Tuning a minibinder against a bacterial tyrosine phosphatase

The target was a protein-tyrosine-phosphatase from Pseudomonadota, a type of enzyme that removes phosphate from tyrosine. Its binding site combined several loops with neighbouring helices. Every structure and binding outcome described here came from computational prediction, not measurement.

Target sequence: MTSAILFVCLGNICRSPAAEGVFRALAPNVRTDSAGTGGWHVGEPPYGAMQGAAQARGVDLSDLRARQFRTDDFTRFDLIIAMDGQNLRDIEALRPKGNATPLRLFTDYAPDAGMDHVPDPYYTRDFDGTLDLIERAARGLCATL

Starting 80-residue binder: GGRRRGGELSLRERIEILIEHIYKILKFLRELEERDPEAAKRQLRIVRRYIEVMKKEIARLLREAGVPPEEIARVLARLR

Here is the predicted structure of the unmutated complex.
Amino acid sequence: MTSAILFVCLGNICRSPAAEGVFRALAPNVRTDSAGTGGWHVGEPPYGAMQGAAQARGVDLSDLRARQFRTDDFTRFDLIIAMDGQNLRDIEALRPKGNATPLRLFTDYAPDAGMDHVPDPYYTRDFDGTLDLIERAARGLCATL
Amino acid sequence: GGRRRGGELSLRERIEILIEHIYKILKFLRELEERDPEAAKRQLRIVRRYIEVMKKEIARLLREAGVPPEEIARVLARLR
Repeated sequence: MTSAILFVCLGNICRSPAAEGVFRALAPNVRTDSAGTGGWHVGEPPYGAMQGAAQARGVDLSDLRARQFRTDDFTRFDLIIAMDGQNLRDIEALRPKGNATPLRLFTDYAPDAGMDHVPDPYYTRDFDGTLDLIERAARGLCATL
Repeated sequence: GGRRRGGELSLRERIEILIEHIYKILKFLRELEERDPEAAKRQLRIVRRYIEVMKKEIARLLREAGVPPEEIARVLARLR
């Protein structure tokens, strides 16, 4: 039974906090968190443009703060969701010996979208398109619980 | 609405954001190396690939803006 889910991207200021905010609204009984594989944003709120795009959809991210992914996250969560293949590989490299916690790509939960990653809107500048994909994947994930 | 406000950045603005982000990461790595060299090594592995993606995007945007190749090379060389 999945009762705790962690969303992980590189910086924890765009994709993974948006995924956390969207998913916690859909599944309030699941403990939901997010983290980044890189540490250079630790303590920062989500990126302003991402907060703005999420707020326009009724999703408030303002309480969230970036944190670094930690090895003990493998034991603290029942499912870890990576935003892209590089995130997945970097998380996998930290897996403790013998740990079997599922690690999945978020886009696995939106197969109809034809995407193998959640694009990084820090580069694409497409915060709304990224949120559309996040919402689709979050609904797909919610349907599996 | 908010879509229009966040939807258009000039080539110059996009380039500046990426350059500033690289400098932020490099500063973070230098500071981390002083206090925890093993953690800095782990972060460098994650960041190395990401900085190369950012440099490629910076180069692409500079070419789109008409910047000559030798000047592009100088810009990228300073991102260390």

The binder initially engaged through two helices. From the first, H21, I25 and F28 met target W40, while K24 formed a salt bridge with target E44. From the second, Q43 hydrogen-bonded to the backbone of target T37 and G39, R49 paired with target D90, and Y50 lay against target L10, W40 and Y123. Each round mutated the best binder so far, called the template, and was judged against it.

Round 1 combined R3Y, L9K and F28I, and was predicted to impair binding severely. No reliable pose emerged. The binder's loop residues R3 and L9 had contributed little contact, whereas its F28 had covered target G39 and W40. Isoleucine may have been a poor substitute for that flat ring.

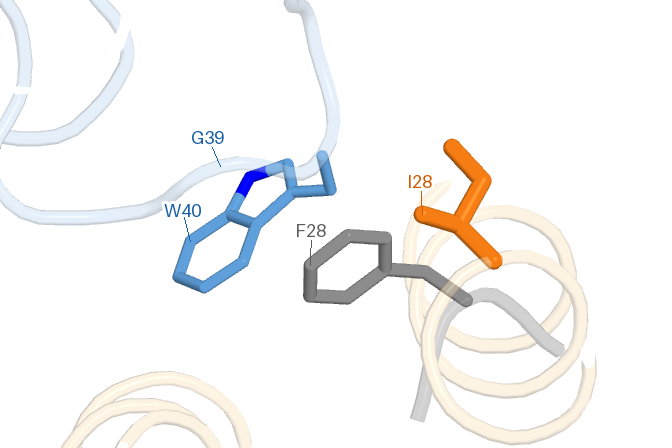
F28I beside target G39 and W40, with the old side chain gray, the new one orange and target residues blue. Only one of the repeated predictions is pictured each time, with dashes for its possible hydrogen bonds; a bond that most other predictions lack is treated as absent in the text.

Round 2 made I25G, R49L and Y50I. The predicted outcome was a large loss of affinity, with no dependable pose. Glycine removed a side chain that had rested on target W40, leucine could not keep the salt bridge to target D90, and isoleucine replaced a broad aromatic surface. Any of these could have mattered.

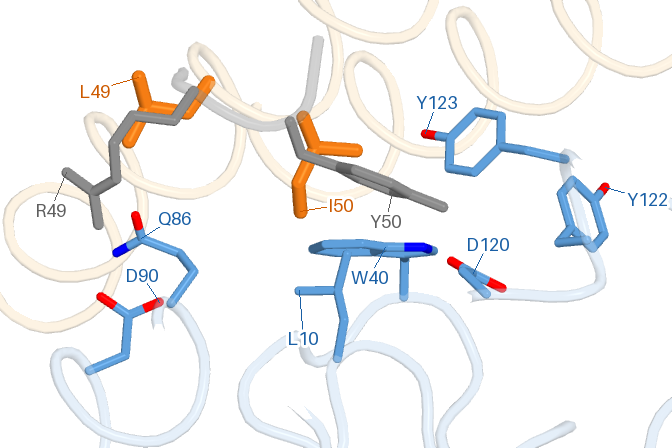
Y50I and R49L, laid onto the earlier pose, near target L10, W40, Q86, D90 and Y123.

With R3A, F28R and R49L in round 3, binding was likely to be far poorer. The complex could not be modelled with confidence. Arginine traded the ring over target G39 and W40 for a flexible, charged chain, and the binder again lacked its positive partner for target D90.

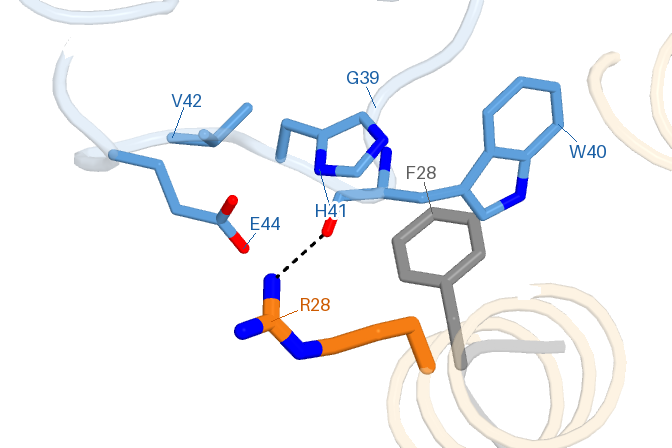
F28R near target G39, W40, H41 and E44.

Round 4 paired F28Y with Y50V, and was predicted to improve binding. The binder's Y28 still covered target G39 and W40. Its V50 kept target L10 and W40 but no longer reached target Y123. Binder I46 gained contact with target W40, although binder R49 lost its hydrogen bond to target Q86. The smaller valine may have let the second helix settle differently, but neither mutation was tested alone. This variant became the template.

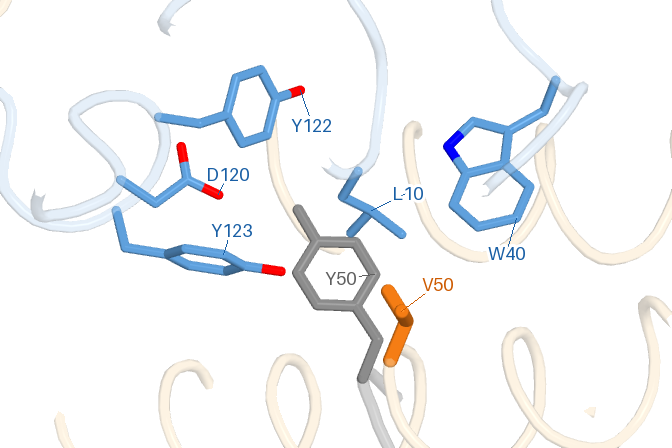
Y50V among target L10, W40, Y122 and Y123.

For Q43E, I46M and V50G in round 5, the prediction was a steep drop in affinity. Binder E43 gained a hydrogen bond to target Q68 but lost the one to the target T37 backbone. Binder M46 no longer reached target W40, and G50 gave up target L10 and W40. Stripping nonpolar cover from the tryptophan was a plausible cause.

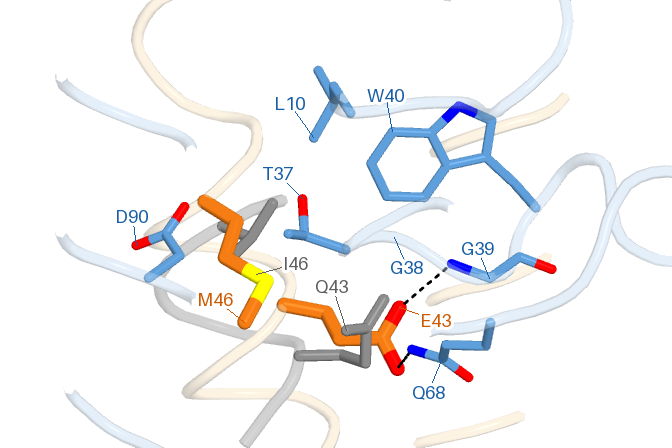
Q43E and I46M near target T37, G39, W40, Q68 and D90.

If K24M and Q43L were made, as in round 6, binding was expected to be much weaker. No trustworthy pose was found. Both mutations replaced polar groups with nonpolar ones, forfeiting the salt bridge to target E44 and the hydrogen bonds to the backbone of target T37 and G39.

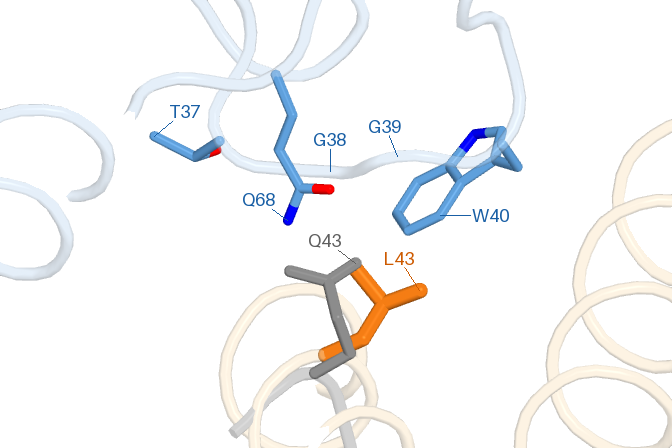
Q43L, laid onto the earlier pose, beside target T37, G38 and G39.

Round 7 introduced R4N, L9W and K24W, which greatly impaired predicted binding. Binder N4 stayed clear of the target, and W9 leaned on target R125. Binder W24 packed against target W40 and hydrogen-bonded to its backbone, but abandoned target H41 and E44. Binder H21 also shifted a hydrogen bond from target Y122 to Y123. The added bulk apparently did not repay the polar contacts it displaced.

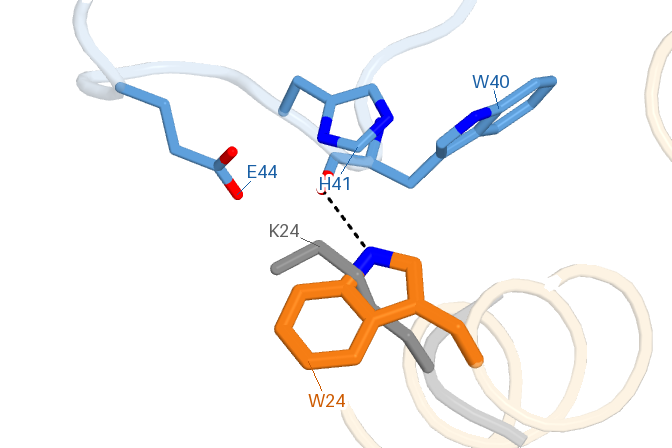
K24W beside target W40, H41 and E44.

Round 8 made I17A, I25T and M54K. The computed outcome was a major loss of affinity, without a credible pose. The original side chains had rested on target Y122, W40 and Y123, respectively. Making them smaller, polar or charged probably left those aromatic rings poorly covered.

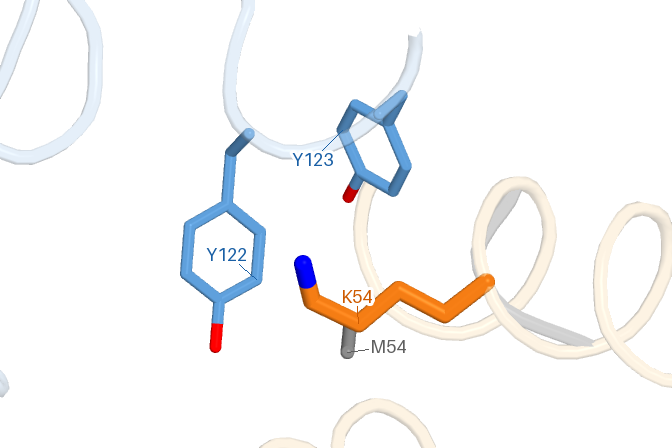
M54K, laid onto the earlier pose, near target Y122 and Y123.

With G7E, H21E and I25V in round 9, binding was likely to be better. Binder E7 made no lasting contact, and V25 stayed on target W40. Binder E21 preserved the histidine's hydrogen bonds to target W40, H41 and Y122. A carboxylate is a strong acceptor and may have suited these three potential donors. Binder R14 also gained a hydrogen bond to the target Y123 backbone. Credit could not be divided, and all three mutations entered the template.

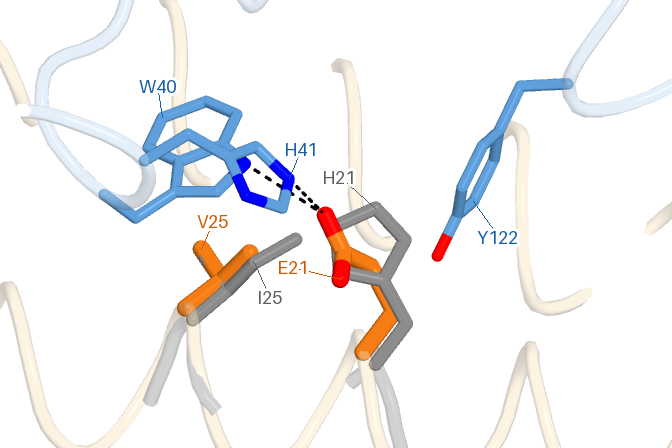
H21E and I25V beside target W40, H41 and Y122.

Round 10 tried R14E, V25W and V50D, and was predicted to weaken binding sharply. No reliable pose remained. Glutamate could not donate the arginine's hydrogen bond to target Y123, tryptophan may have crowded target W40, and aspartate put a charge where valine had met target L10 and W40.

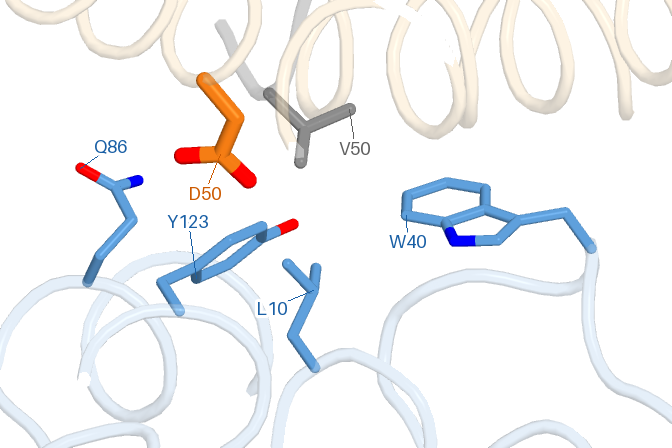
V50D near target L10, W40, Q86 and Y123.

For V25H and Y28S in round 11, the predicted result was a large fall in affinity, and the pose was uncertain. Both binder positions had lain against target W40. A polar histidine and a tiny serine presumably offered it too little nonpolar surface.

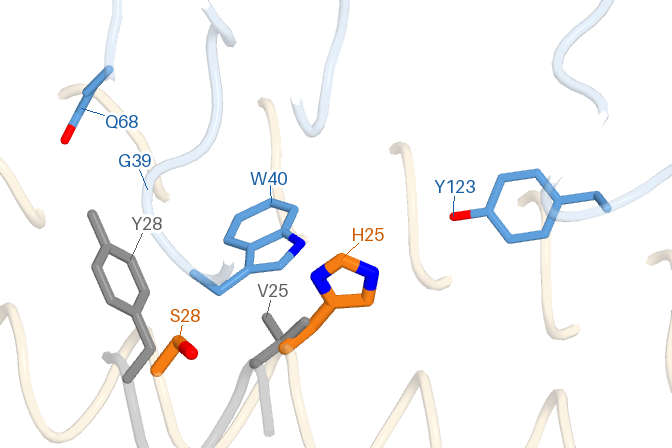
Y28S and V25H near target G39, W40 and Y123.

If E21R, K24M and I46M were made, as in round 12, binding was expected to be far poorer. Binder R21 still touched target Y122 but lost the glutamate's hydrogen bonds. Binder M24 lay on target W40 and H41 without a salt bridge. Although M46 kept the isoleucine's partners, the binder's Q43 let go of the target backbone and its V47 left target W40. The damage thus appeared to fall mainly on polar contacts.

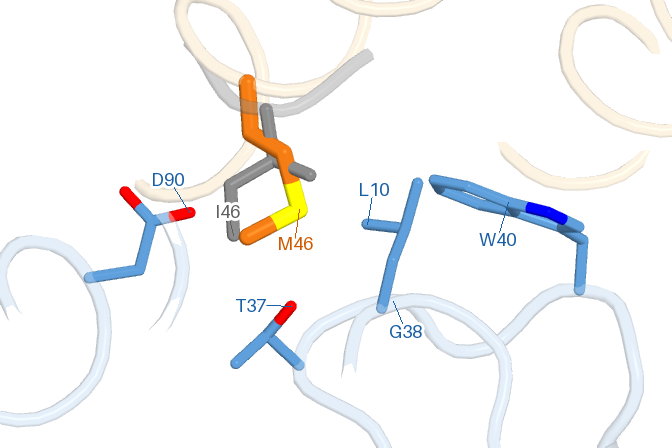
I46M near target T37, W40 and D90.

Round 13 brought R5Y and I46H, which were predicted to impair binding. Binder Y5 found new contacts with target A49, G52, A53 and D128. Binder H46 hydrogen-bonded to target D90 but stopped packing against target T37 and W40, while binder Q43 lost its backbone bonds. Gains at the edge seemingly could not offset losses at the centre.

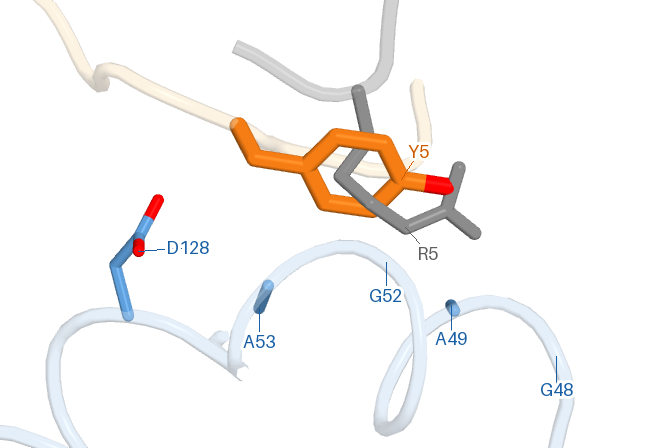
R5Y near target A49, G52, A53 and D128.

Round 14 made K24Q, Y28W and Q43E. The predicted outcome was essentially no change in affinity. Binder Q24 replaced the salt bridge with hydrogen bonds to target H41, E44 and the W40 backbone. Binder W28 kept a ring over target G39 and W40 and bonded to the G39 backbone, while E43 swapped its backbone partners for target Q68. Gains and losses may have cancelled, and the template was retained.

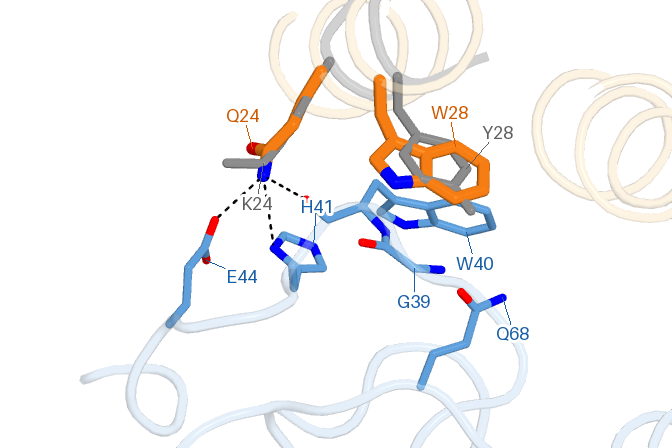
K24Q and Y28W near target G39, W40, H41 and E44.

With E21R and V50Y in round 15, binding was likely to be much worse. Binder Y50 regained its original contact with target Y123. Binder R21 hydrogen-bonded to target H41 but no longer to W40 or Y122, consistent with a need for an acceptor there. However, this round also undid a mutation from round 4, so arginine could not be blamed alone.

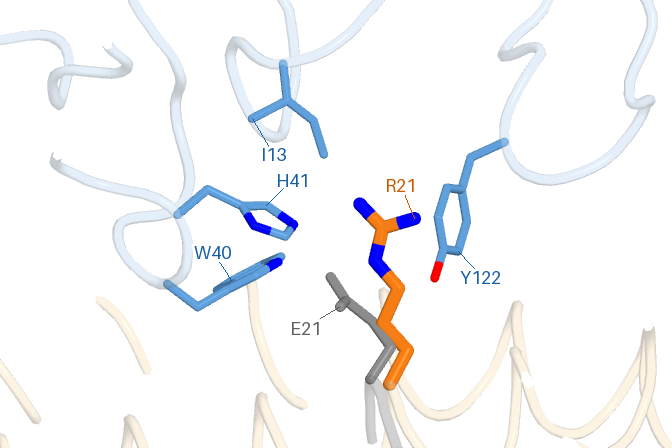
E21R beside target W40, H41 and Y122.

Round 16 tested R4I and R5K, which left predicted binding about the same. In the template, binder R4 had formed a salt bridge with target D128 while sitting near the like-charged target R57. Binder I4 only grazed target D128, and K5 brushed target A56 and D128. This peripheral salt bridge seemed to be worth little overall, and the template stood.

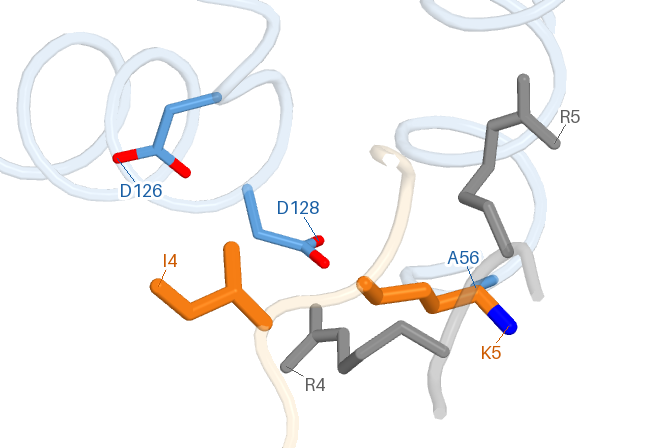
R4I and R5K near target A56 and D128, with the old binder laid onto the new pose.

Round 17 made R4Q, E21Q and Y28L. The prediction was a heavy loss of affinity, with no dependable pose. Since binder R4 had seemed dispensable, the likelier causes were losing the charge that faced target W40, H41 and Y122, or the ring over target G39 and W40.

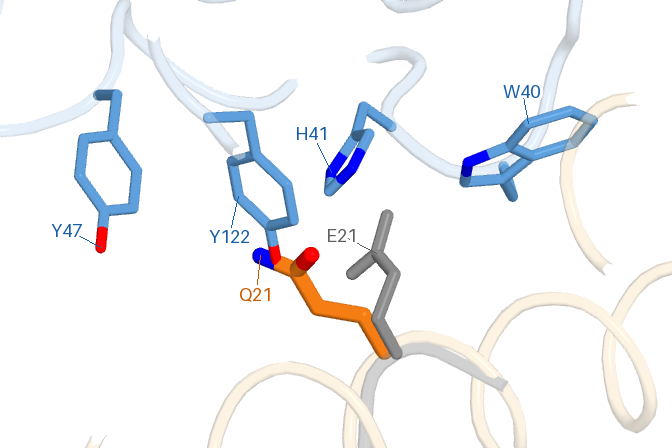
E21Q, laid onto the earlier pose, near target W40, H41 and Y122.

The best design was the round 9 template, carrying G7E, H21E, I25V, F28Y and Y50V. Its interface was modelled confidently, and its predicted binding was far better than the starting binder's.

Final sequence: GGRRRGEELSLRERIEILIEEIYKVLKYLRELEERDPEAAKRQLRIVRRVIEVMKKEIARLLREAGVPPEEIARVLARLR

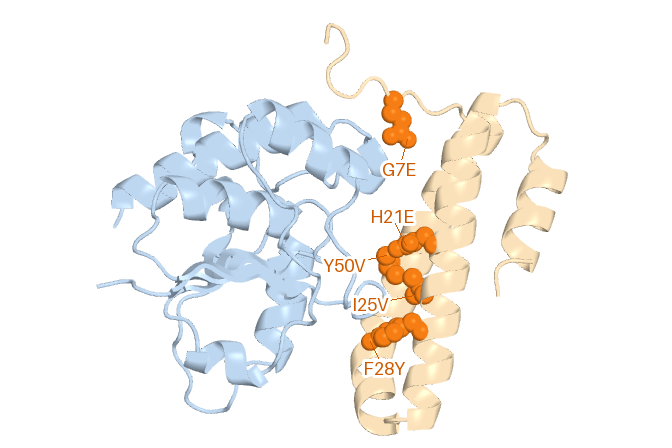
The final complex, with the target pale blue, the binder pale orange and the mutated side chains as orange spheres.

Because mutations came in groups, the preferences at single positions remained inferences. The predictions favored surrounding target W40 with compact nonpolar side chains at binder positions 25, 46, 47 and 50, and an aromatic ring at 28. Binder I17, L18, V53 and M54 supplied nonpolar cover for target Y122 and Y123.

Around that core, the predictions favored glutamate at binder position 21 for target W40, H41 and Y122, and lysine or perhaps glutamine at 24 for target E44. They also favored keeping a hydrogen-bonding side chain at 43, and arginines at 14 and 49 for the target Y123 backbone and D90. They disfavored variants with glycine or polar residues in the nonpolar core, no ring at 28, arginine at 21, or nonpolar residues at 24 and 43. Extra contacts from the binder's N-terminal loop never came with a predicted gain large enough to stand out on their own.